Designing a minibinder against ribonuclease VapC

Our target was the bacterial ribonuclease VapC: MKQIFVDTSAFAALADSRDDNHARAVAFNKTISGVALVTSNYVLDELHTLLLMNVGYGKTVQFKHKLDLLIAKQILSVIWISEEIAEQTWKVFEQFNTDKEWSFTDCTSYVVMKNHNITEAFTFDHHFSQMGFIRRPD

The starting binder had this sequence: SKRVSDELERLFRALGRRYGLADEFDDAIDAFNNADDDDERQAAYRELARLFAAAQRKQRGDGSREFERIARRALRELLRLGSRVFNNQ

Folding the sequences together gives this model.
């Protein structure tokens, strides 16, 4: 089954109808079928902070419950950033921090995608292209 | 309870000292702990969330493993606090 990694920006675009990328995110989401969605607990933590700021506590929890349902149905898989993955991530962060502005969460996404042989990301963040991944929607 | 937990206060104060938000976090913690009604408490919670987001933005460019862990723990505690503030809604 094809895997797509879902980034913070894609979740945020789906969750907030005022997001500039909302329409594109919804349209792309309707086109995906037969796909295993993958993300990480670090992406979800970042997402919760972002939504808390942008849409408030109540709507943040509403969206979290929607994601929890997808996780329970095994439509969305959450990779937990272990200490081992975090150590790999710090090496990536240190290697690329000199001339890139990748957040630590971006670097965890890189490690997860490499470790799981995932080449496509549902994201609006240009960093994923810099990492050598295919951004969706294109 | 209707107070910021001791753990969250320590985490916020560490973030505030590290990222130049110490006075702001102290004021927001005091506002939350001294809120007289649900509207004040919710407003103080939103200010705490805003300050945390500001600290997190600065932490993203920081090479400190310690402060990466502090920020993640603070987020978990902030969400736990939010459930107590909005559970009566």
């Amino acid at each position: 089954m094809k895997q797509i990694f879902v980034d913070t920006s894609a979740f945020a675009a789906l969750a907030d109808s005022r997001d500039d990328n909302h329409a594109r995110a919804v349209a792309f989401n309707k086109t995906i079928s037969g796909v295993a969605l993958v993300t990480s607990n670090y992406v979800l933590d970042e997402l919760h902070t972002l939504l808390l700021m942008n849409v408030g506590y109540g709507k943040t929890v509403q969206f979290k419950h929607k994601l929890d349902l997808l996780i329970a149905k095994q439509i969305l898989s959450v990779i937990w950033i272990s200490e081992e993955i975090a150590e790999q991530t710090w090496k990536v962060f240190e290697q690329f921090n000199t001339d890139k502005e990748w957040s630590f969460t971006d670097c965890t996404s890189y490690v997860v995608m490499k470790n799981h042989n995932i080449t496509e990301a549902f994201t609006f963040d240009h960093h994923f292209s810099q990492m050598g991944f295919i951004r969706r929607p294109d | 309870s209707k107070r910021v937990s001791d753990e969250l206060e320590r985490l916020f104060r560490a973030l505030g000292r590290r990222y130049g938000l110490a006075d702001e976090f102290d004021d927001a913690i005091d506002a939350f702990n001294n809120a007289d009604d649900d509207d004040e408490r919710q407003a103080a919670y939103r200010e705490l969330a805003r300050l945390f987001a500001a600290a997190q933005r600065k932490q993203r460019g920081d090479g400190s493993r310690e402060f990466e862990r502090i920020a993640r723990r603070a987020l978990r505690e902030l969400l736990r606090l939010g459930s107590r503030v909005f559970n009566n809604q």

Every structure and every shift in binding described here was computed, not measured.

We began with Q56F in the binder's third helix, where the glutamine lay against target T49 and hydrogen-bonded to it. Predicted binding improved. The phenylalanine gave up that bond but touched both T49 and E46 of the target, and binder R60 gained a backbone hydrogen bond to target F104. The ring probably helped by covering more surface. This mutant became the template, the best design so far, on which further changes were made.

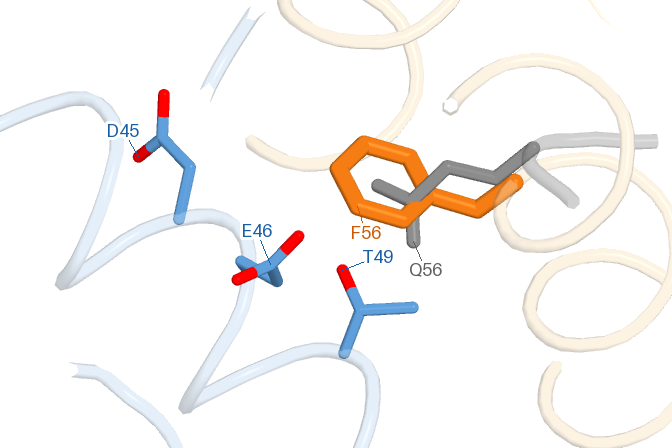
Q56F is shown near target D45, E46 and T49, with the old side chain gray, the new one orange and target residues blue. Each close-up shows one of several predicted models, with close polar atoms joined by dashes; only those that persist from model to model count as bonds in the text.

Next we tried F56P/E68D, replacing that ring along with a fourth-helix glutamate that hydrogen-bonded to target Y42 and rested against Y42 and F104. Binding dropped sharply, per the model, and no reliable complex emerged. Proline may have disrupted the helix, or aspartate may have fallen short of Y42, but the two effects could not be separated.

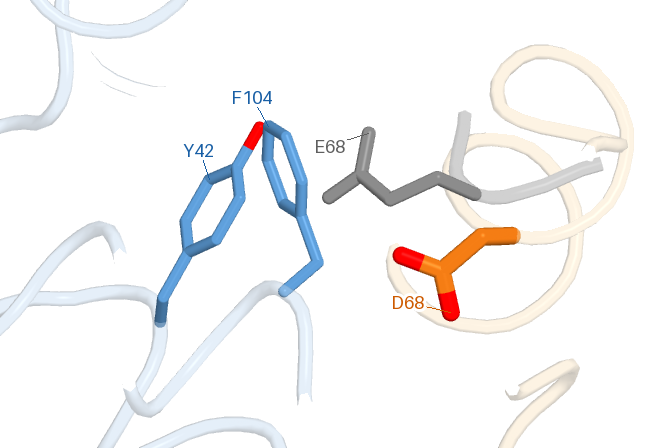
E68D is shown with target Y42 and F104.

Then came A53L, at a third-helix alanine that sat against target M53. The predicted verdict on binding was much worse. The binder could not be placed with confidence, so it is only an inference that leucine was too bulky for the space.

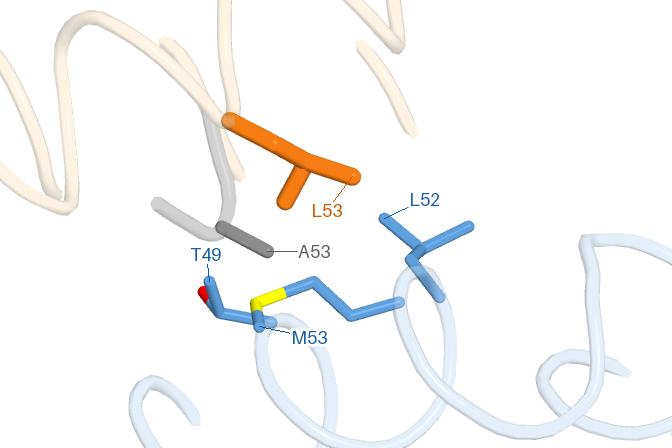
A53L is shown with target T49, L52 and M53.

E68I/G82F replaced the glutamate at target Y42 and F104, together with a fourth-helix glycine that grazed target Y57. Following these changes, the target was expected to be bound far less well than by the template. There was no dependable structure to inspect. A lost hydrogen bond, crowding near Y57, or both could have been responsible.

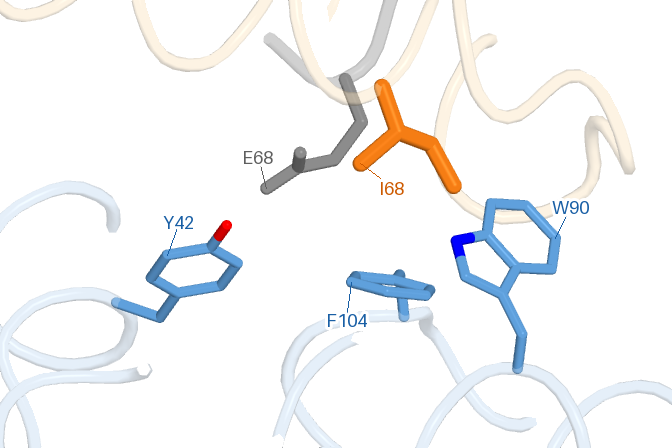
E68I is shown with target Y42, W90 and F104.

R72L replaced a fourth-helix arginine that lay against target Y42, formed a salt bridge with D45 and hydrogen-bonded to T105. The consequence was a large loss of predicted binding, with the binder's position left uncertain. Leucine can supply neither polar interaction, which was the likely problem.

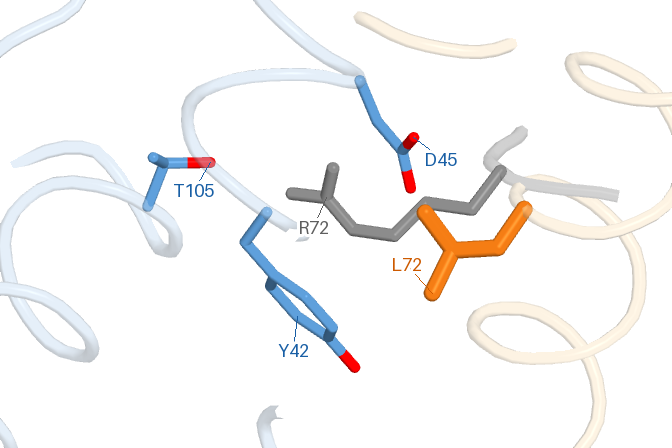
R72L is shown with target Y42, D45 and T105.

We tried S83E farther along that helix, where the serine had a backbone hydrogen bond with target Y57. Modelled binding held about steady, and the template stayed as it was. Glutamate kept the same bond, as one might expect of a contact involving the backbone.

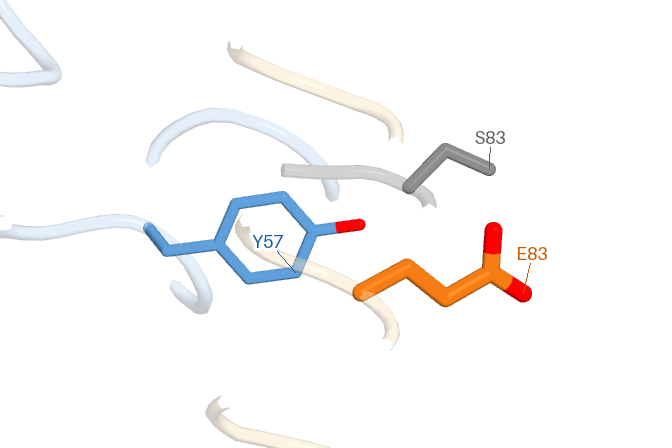
S83E is shown with target Y57.

L79M changed a fourth-helix leucine that rested on target L52. The computed verdict was improved binding, and this mutant became the template. Methionine touched the same residue, so the contacts alone did not explain the gain, though its longer, more flexible chain may have fitted that hydrophobic surface better.

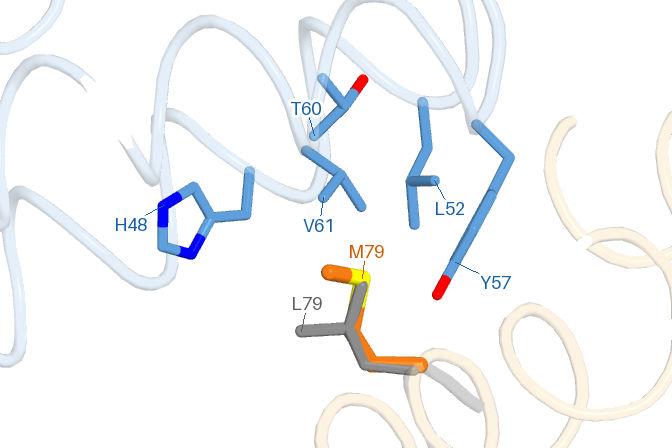
L79M is shown with target H48, L52, Y57, T60 and V61.

With M79 in place, we returned to S83E, at the serine bonded to target Y57. After this change, the target was predicted to be bound better than by the template, and E83 was carried forward. The backbone hydrogen bond again persisted, leaving no clear reason for the different result. Any benefit may have depended on the methionine one turn away.

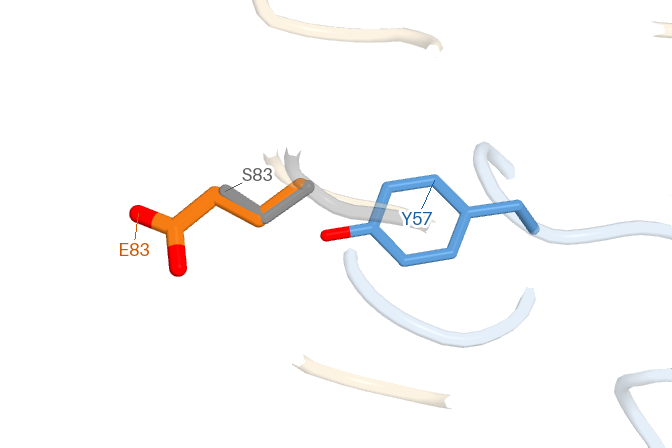
S83E is shown again beside target Y57.

On this template, A53L again replaced the alanine facing target M53. The effect on predicted binding was a steep decline, with no trustworthy arrangement of the two proteins. The changes in the fourth helix had apparently made no room for leucine here.

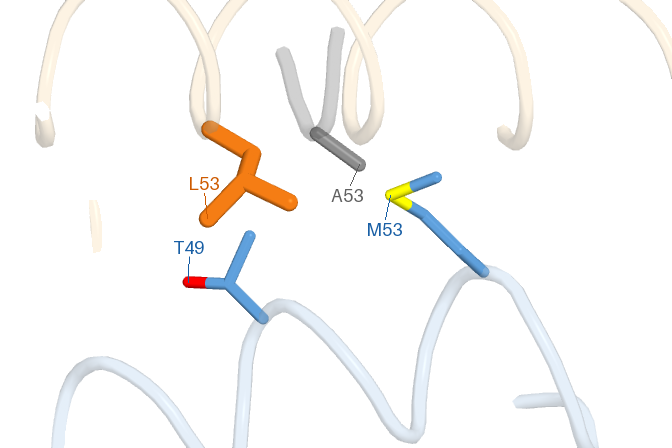
A53L is shown with target T49 and M53.

We then tried L75K, at a fourth-helix leucine lying against target D45. Binding fell a long way, per the model. Yet the lysine kept that contact, added a salt bridge to D45, and both touched and hydrogen-bonded to target H48. The contacts therefore did not account for the loss. Perhaps stripping water from a charged group cost more than the new bonds repaid.

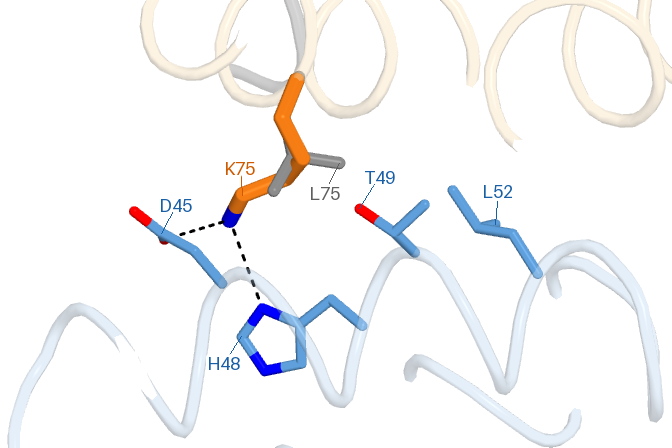
L75K is shown with target D45, H48, T49 and L52.

G61L altered a glycine at the end of the third helix that only brushed target F93. The verdict was better predicted binding, and the change joined the template. Leucine reached target E101 and S103, plausibly adding contact where glycine had no side chain to offer. It may also have steadied the helix.

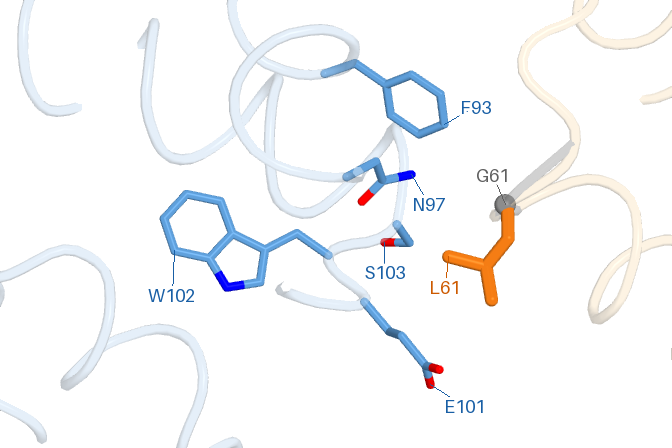
G61L is shown with target F93, N97, E101, W102 and S103.

Now with L61 present, A53L was made at the alanine by target M53. Following it, the target was expected to be bound much more weakly than by the template. Again the complex could not be modelled reliably. The same result in three backgrounds suggested a local limit on size.

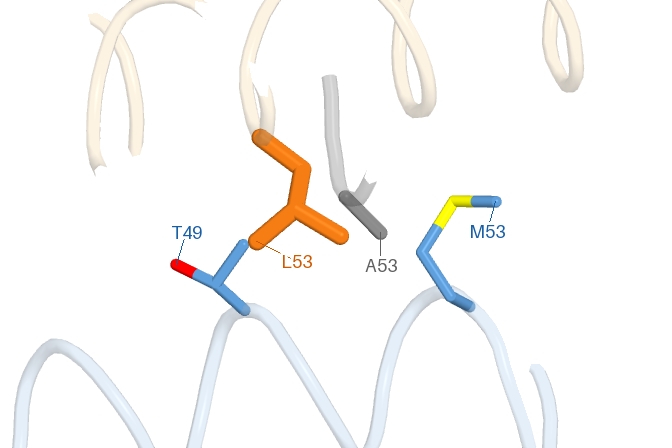
A53L is shown beside target T49 and M53.

S64W lay in the loop between the binder's third and fourth helices, where serine made only glancing contact with target W90. As a result, computed binding worsened. Tryptophan engaged W90 no better, and although binder F56 gained contact with target D45, binder E68 lost its contacts with target W90 and F104. The large ring seemed to disturb its neighbours without finding a partner.

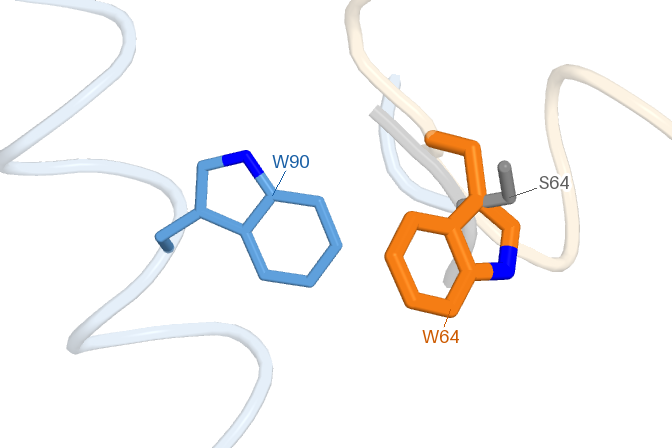
S64W is shown with target W90.

We tried L78I, at a fourth-helix leucine that leaned on target L52. Binding dropped, according to the model. Isoleucine scarcely reached that residue, and binder A49 lost contact with it too. The two side chains are the same size, so branching closer to the backbone probably spoiled the fit.

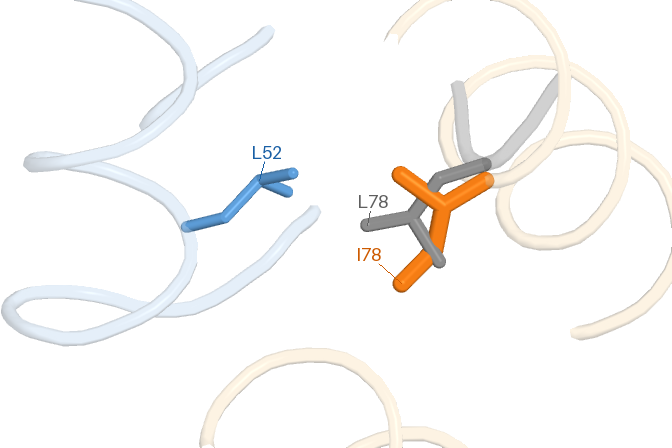
L78I is shown with target L52.

G82W replaced the binder glycine that skimmed target Y57. The predicted verdict was far weaker binding, and no convincing placement was found. Both mutants with an aromatic ring here had fared badly, suggesting too little room, although only this one isolated the position.

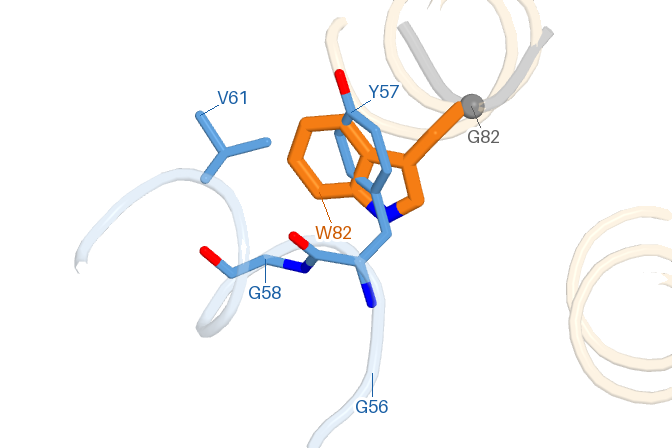
G82W is overlaid on the template's pose, with target G56, Y57, G58 and V61.

Q42D/F52L changed two residues in the binder's third helix: a glutamine with no consistent target contact and a phenylalanine against target T49. Following this pair, the target was predicted to be bound better than by the template, and both changes were kept. The aspartate lightly touched target G56, the leucine stayed on T49, and the binder shifted. Binder Y45 gained contact with target L52, while binder R46 met target M53 and hydrogen-bonded to the backbone of N54. In exchange, binder A53 left target M53, and target E46 lost both its contact with binder F56 and its salt bridge with binder R60. The new seating may explain the gain, but neither change could be credited alone.

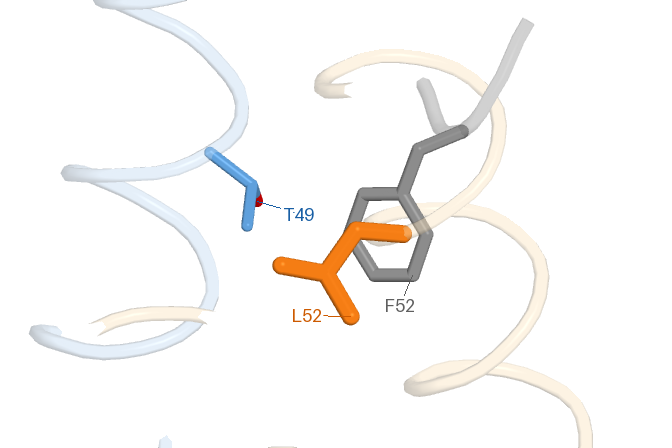
F52L is shown with target T49.

That mutant was the best overall. It carried Q42D/F52L/Q56F/G61L/L79M/E83 in place of the original residues, the last arising from S83E, and it was predicted to bind far better than the starting design, with a confidently modelled interface.

Its sequence was: SKRVSDELERLFRALGRRYGLADEFDDAIDAFNNADDDDERDAAYRELARLLAAAFRKQRLDGSREFERIARRALRELMRLGERVFNNQ

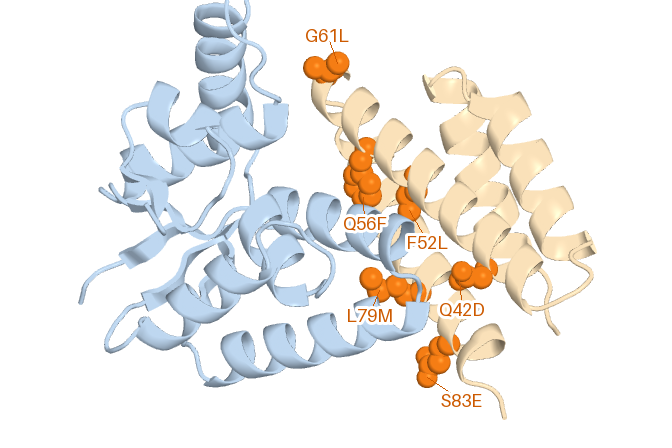
The whole final complex is shown with the target pale blue, the binder pale orange and the side chains that differ from the start as orange spheres.

So what did this target want from a binder? The predictions favored two helices presenting a largely hydrophobic face to target T49, L52, M53 and Y57. On the binder, that meant phenylalanine at 56, leucines at 75 and 78, and methionine at 79, with leucine at 61 extending the surface to target F93. Leucine at binder position 52 was favored in company with D42. Binder Y45, A49 and F86 also contributed contacts, though they were never varied, and E83 beside target Y57 helped only once M79 was present.

The predictions also favored keeping the polar anchors: binder R72 paired with target D45 and, less certainly because it was never changed alone, binder E68 hydrogen-bonded to target Y42. They disfavored bulk at binder positions 53 and 82, tryptophan at 64, isoleucine at 78 and probably proline within the third helix. They also disfavored lysine at 75, however attractive its new salt bridge looked.